Designing a minibinder against a Bacteroidales RNA polymerase sigma-70 factor

Target sequence: MDKYSDFENLYVDYFPRLVRFVREYVISGEDAENIVQDVFEEIWKRKDGFSDNINLVAFLFTSVKNRSLNFLSRELTMKKVENAIQEEYFLSLQLKHDSLEVLDVKFADDESLEQLLHKTIDSLPERCREIFIKCKLEGRKQKDVALEMGISQNTIETQMGIAYKKIREELKDYFPLLLFLMHIWKH

Starting binder: MSSFFSVALSMTPEEKAEVEAEVAKEAALLAAGDGDDGDSIEIFFLMMLVFPVELYSLRYRRRR

In silico complex, binder last:
């Protein structure tokens, strides 16, 4: 199989997934497709290829994130000058831009995300943490955990909600990376 | 050197189906019980929160 076939397979596999991710930030489908197309043009020019899928995915994330950020920065600047933007739309652009700008994720930062989640789980109140570990990490049925701990299933649901709320607060700066992973993971 | 990229890319079809089912179930519970009623975008953000927890759980069980 030659280089043309390898590039075409990569393009067919990832192009629609990357466009879906970019469209979370870039509303115009045409602009989103152009951003992703530019990433693939960069890949085509690359001499060495990628050593494994992790390095490829990290490159894809970094490339689409930076190009999306640059697009949003330009839109914000242009719309201010035109004085024709609806306030709600401008605020939406600003929030998307700020979300991408705050995230400085490298391949090593993915490891830091796992460590942050571990630390967050360890920081949960003791009862909340015990319930979360048993039900979510160990995969035990809520009914069985409720009986073992002498509590109601409603208490388990309440404590799980508290755990997810804490996790949301600690992981908020990683949402663009999490969103990217979901789109790459989905068929 | 394990990472969420590595876990997400190394899932078997069976693991992927299980994670998809759990993410959908947990997101629906969060949306119905304790979150704001929302459109598909709000539900999507809730699923996004559940997804990293499912990846972490998968790594936890794989390490045993």
């Amino acid at each position: 199989m030659d280089k043309y076939s390898d590039f075409e397979n990569l393009y067919v596999d990832y192009f629609p997934r990357l466009v879906r991710f970019v469209r979370e930030y870039v509303i115009s489908g045409e602009d989103a497709e152009n951003i992703v197309q530019d990433v693939f043009e960069e890949i085509w020019k690359r001499k060495d290829g990628f050593s494994d899928n992790i390095n490829l995915v990290a490159f894809l994330f970094t490339s689409v994130k930076n190009r999306s950020l640059n697009f949003l920065s330009r839109e914000l600047t242009m719309k201010k000058v035109e004085n024709a933007i609806q306030e709600e739309y401008f605020l939406s652009l600003q929030l998307k831009h700020d979300s991408l700008e705050v995230l400085d994720v490298k391949f090593a930062d993915d490891e830091s995300l796992e460590q942050l989640l571990h630390k967050t789980i360890d920081s949960l109140p003791e009862r909340c943490r015990e319930i979360f570990i048993k039900c979510k990490l160990e995969g035990r049925k809520q009914k069985d955990v409720a009986l073992e701990m002498g509590i109601s299933q409603n208490t388990i649901e309440t404590q799980m909600g508290i755990a997810y709320k804490k996790i949301r607060e600690e992981l908020k700066d990683y949402f663009p990376l999490l969103l990217f992973l979901m789109h790459i993971w989905k068929h | 050197m394990s990472s969420f990229f590595s876990v997400a890319l190394s899932m078997t079809p069976e693991e992927k189906a299980e994670v998809e089912a759990e993410v959908a179930k947990e997101a629906a519970l969060l949306a119905a019980g304790d979150g704001d009623d929302g459109d598909s975008i709000e539900i999507f953000f809730l699923m996004m929160l559940v997804f990293p927890v499912e990846l972490y759980s998968l790594r936890y069980r794989r390490r045993r």

The site is mostly helical. Binder helix 3 lies against nonpolar target residues, including L137, I167 and L178, with charged E114, K136 and R168 alongside. Binder helix 1 meets target V57 and L117, and helix 2 meets target W185.

All structures and binding outcomes here are computed, with no affinity measurements behind them. Each mutant is built from and compared with the incumbent, the best design so far. Edits always name binder residues.

1. Q: What does M47I + V50T + R61P do in helix 3? M47 grazes target M182, V50 has no lasting contact, and R61 brushes target K136 and L137. A: The mutant is predicted to bind worse, with no reliable bound structure. Proline and beta-branched side chains may weaken the helix, but no single edit can be blamed.

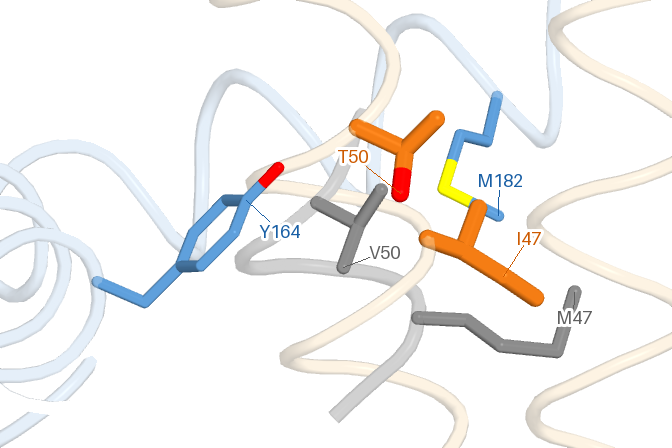
M47I and V50T near target Y164 and M182, with old side chains gray, new ones orange and target residues blue. Only one of the repeated predictions is pictured each time, with dashes for its possible hydrogen bonds; the discussion ignores those that don't recur across predictions.

2. Q: R63, at the end of helix 3, has no regular target partner. How does R63E fare? A: Predicted binding is about the same. The glutamate finds no partner either, which probably explains why reversing the charge matters little.

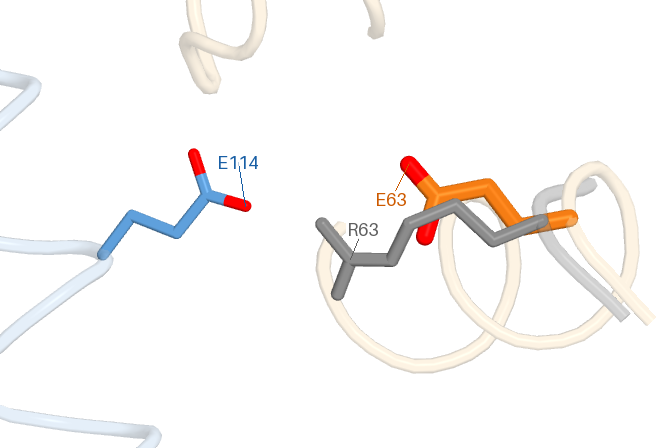
R63E with target E114.

3. Q: S57 in helix 3 rests against target L137. What follows from S57M? A: Binding is predicted to be worse, and no dependable placement emerges. Methionine could suit a leucine neighbour chemically, but there may be too little room.

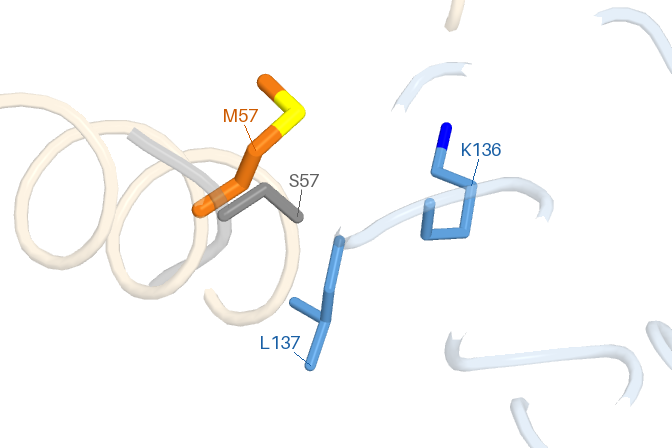
S57M with target K136 and L137.

4. Q: Y56 in helix 3 lies against target E114, L117, H118, I121 and L137, and hydrogen-bonds to H118. What about Y56K? A: This mutant is predicted to bind worse and cannot be placed with confidence. Lysine likely fails to replace the ring's broad packing while bringing charge among nonpolar side chains.

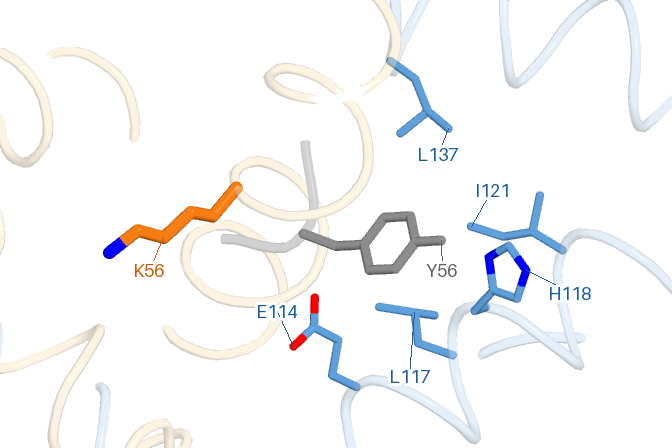
Y56K, overlaid on the incumbent's pose, with target L117, H118 and I121.

5. Q: How does F44I affect helix 3, where F44 touches target L179? A: The prediction hardly moves. Isoleucine makes no lasting contact, so the phenylalanine's packing seems dispensable.

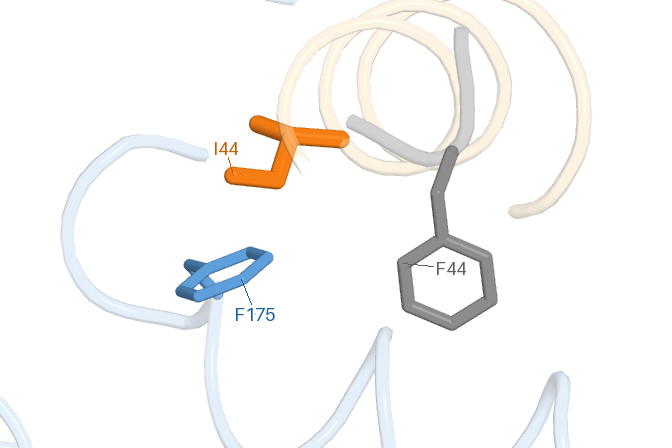
F44I with target F175, the old binder overlaid on the new pose.

6. Q: What happens with S57D, at the serine beside target L137? A: The mutant is predicted to bind worse, without a trustworthy bound structure. Since methionine also fares badly, this spot may need something both small and uncharged.

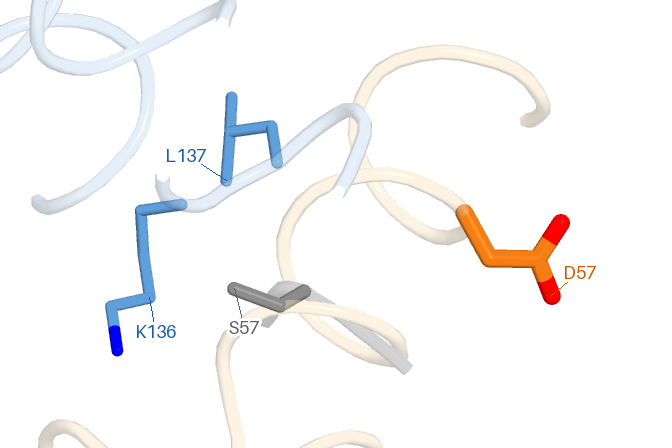
S57D, overlaid on the incumbent's pose, with target K136 and L137.

7. Q: Y56, S57 and Y60 all touch target L137, and Y56 also hydrogen-bonds to target H118. What does Y56L + S57D + Y60F give? A: Worse binding is predicted, and the placement is uncertain. S57D does this alone, so the result says little about either tyrosine edit.

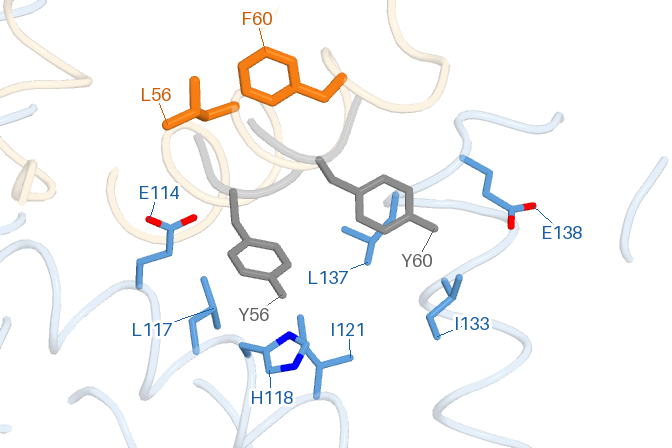
Y56L and Y60F, overlaid on the incumbent's pose, with target H118, I121 and L137.

8. Q: M48 in helix 3 nestles against target F175, L178, L179 and M182. How does M48L compare? A: Predicted binding stays level. Leucine loses L178 but keeps the other partners, apparently enough to cover this greasy patch.

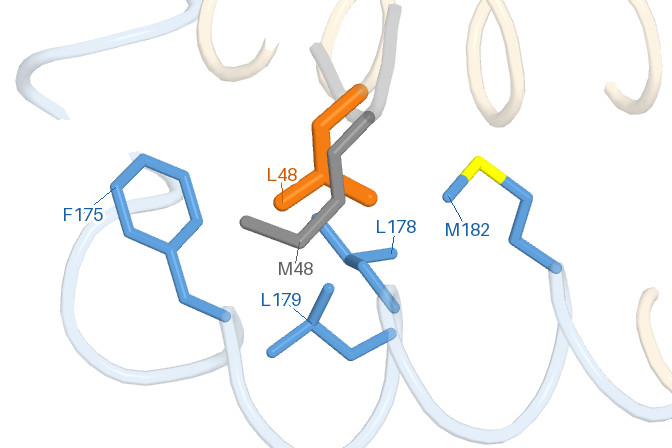
M48L with target F175, L178, L179 and M182.

9. Q: P52 sits within helix 3, against target L171 and L178. What does P52A do? A: The mutant is predicted to bind far better and becomes the incumbent. Alanine keeps only L178, but elsewhere binder E26 hydrogen-bonds to target Y164, binder L30 packs against that tyrosine, and binder R61 hydrogen-bonds to the backbone of target K136. Proline lacks the backbone NH a helix uses, so replacing it probably lets the binder settle more fully.

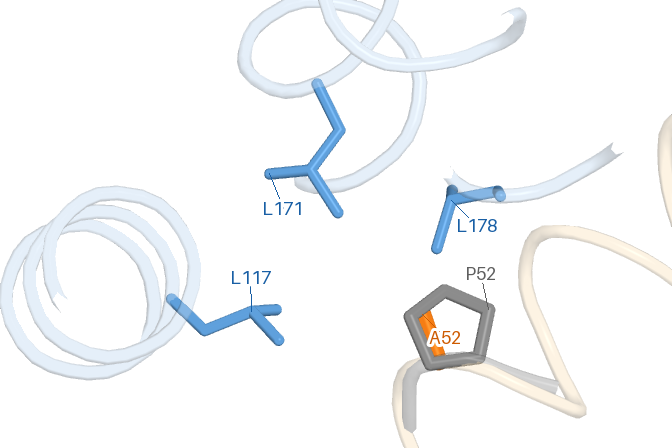
P52A with target L117, L171 and L178.

10. Q: F45 in helix 3 only skims target R168. What comes of F45E? A: Binding is predicted to be better, and the edit joins P52A in the incumbent. Glutamate forms a salt bridge with R168 and leans on target F175, while binder D34 pairs with target K165. Matching this positive patch seems to outweigh the loss of hydrogen bonds from binder S3, F4 and F5 to target D110.

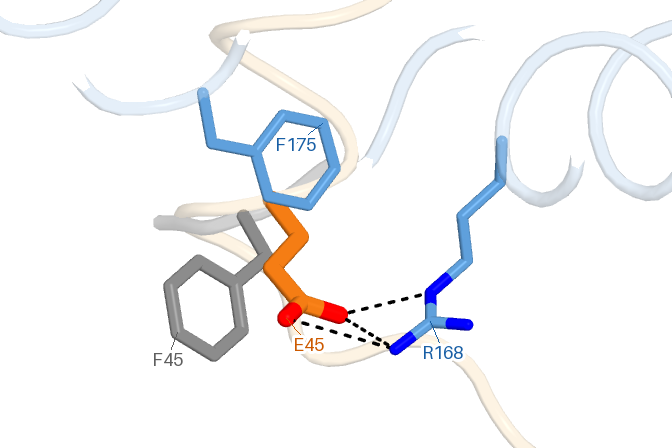
F45E with target R168 and F175.

11. Q: D39, in a binder loop, has slight contact with target K165. What is the effect of D39S? A: There is little predicted change. Serine has no regular partner, and the aspartate was probably too peripheral to matter.

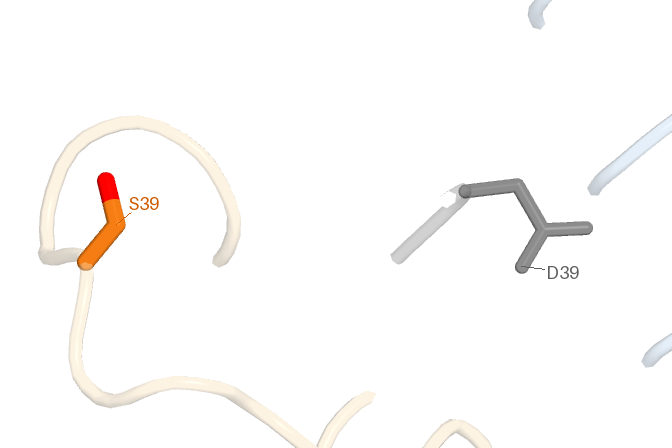
D39S, with the old binder overlaid on the new pose and no target residue close enough to draw.

12. Q: V19 in helix 2 touches target W185. In helix 3, L49 meets target Y164, I167, R168 and F175, and E54 forms a salt bridge with target K136. How does V19A + L49I + E54S fare? A: It is predicted to bind worse. Positions 19 and 49 keep their partners, but the salt bridge disappears and binder K25 comes near the like-charged K136. Binder E26 and L30 also lose target Y164, and binder D34 loses target K165. Poorer charge pairing is a plausible cause, though the edits are not tested separately.

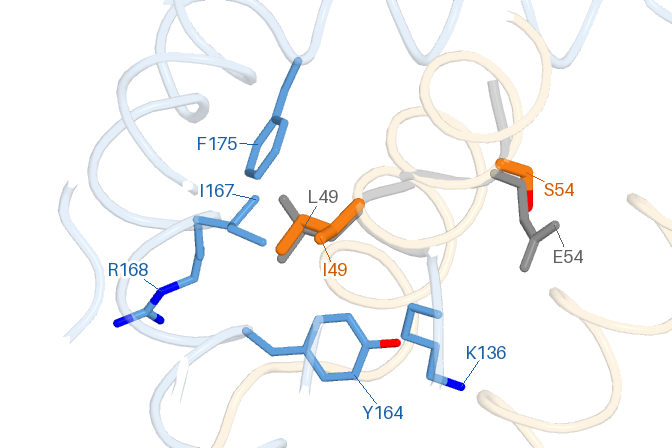
L49I and E54S with target K136, Y164, I167 and R168.

13. Q: In the incumbent, L9 of helix 1 rests on target I54 and V57. What does L9I do? A: Predicted binding is essentially unchanged. Isoleucine keeps both and adds target N53, while binder S6 reaches target I54. Either nonpolar shape appears to serve.

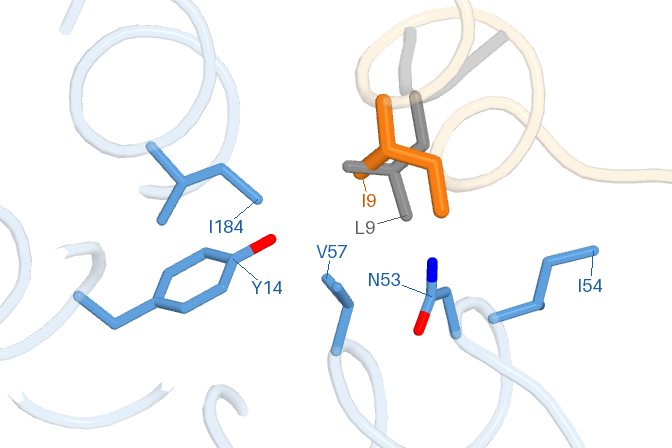
L9I with target N53, I54 and V57.

14. Q: S2, in the binder's opening loop, makes no persistent target contact. What about S2P? A: The two designs are predicted to bind about equally. Proline stays clear of the target too, and binder S3, F4 and F5 regain their hydrogen bonds to target D110, suggesting those bonds add little.

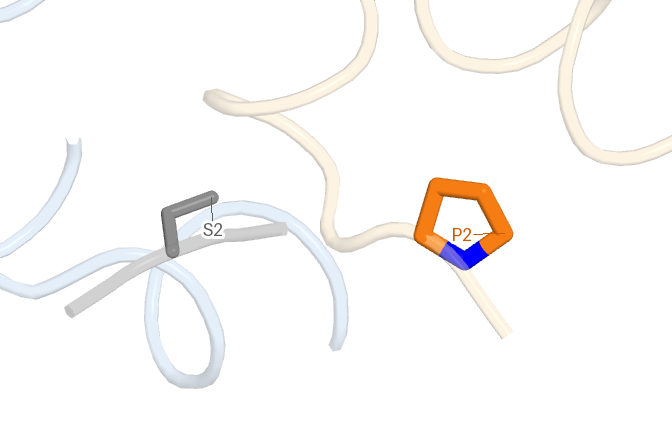
S2P, with the old binder overlaid on the new pose and no target residue within drawing range.

15. Q: In helix 3, E42 and L46 lack regular partners, while L49 meets target Y164, I167, R168 and F175. What does E42T + L46Y + L49V give? A: The mutant is predicted to bind better, and all its edits are kept. Y46 lies against target Y164, K165 and R168, V49 retains leucine's partners, and T42 grazes R168. Binder E22 gains a salt bridge to target K136, and binder D34 gains one to R168 and packs against K165. The tyrosine's added coverage may help, but the credit belongs to the set.

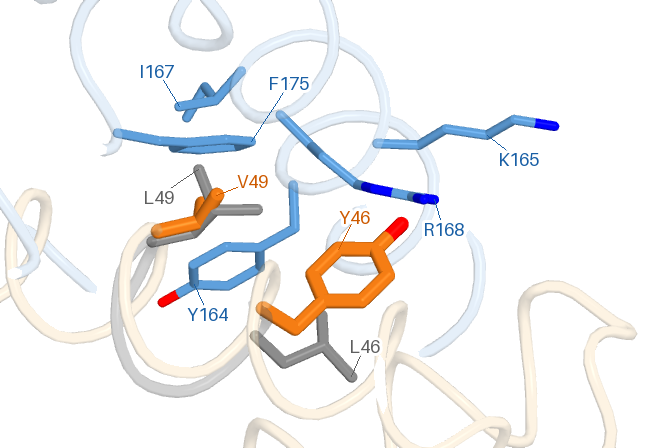
L46Y and L49V with target Y164, K165, I167, R168 and F175.

The best design overall carries E42T + F45E + L46Y + L49V + P52A. It has a confidently modelled interface and is predicted to bind far better than the start.

Final binder: MSSFFSVALSMTPEEKAEVEAEVAKEAALLAAGDGDDGDSITIFEYMMVVFAVELYSLRYRRRR

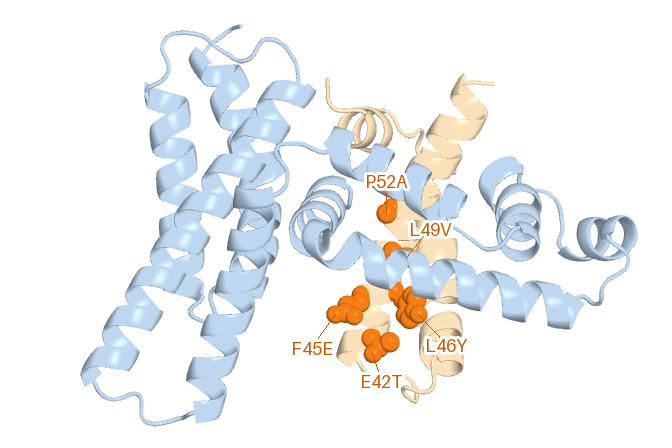
The final complex, with the target pale blue, the binder pale orange and side chains that differ from the start as orange spheres.

What does this target want? The predictions favor a regular helix 3 with alanine at binder position 52, tyrosine at 56 against target L117, H118 and I121, and a small, neutral residue at 57. Nonpolar binder residues 48, 49, 51 and 53 cover the target surface around I167, F175 and M182, with methionine or leucine serving at 48. Binder F4 and F5, and the helix 2 contacts with target W185, persist but are mostly untested.

Around this core, the predictions favor acidic binder residues facing target K136, K165 and R168, most clearly glutamate at 45, with supporting contacts from 22, 26, 34 and 54. Tyrosine at 46 is favored as part of a set. Avoid proline at 52, lysine at 56, and methionine or aspartate at 57, and be cautious about removing the charge at 54.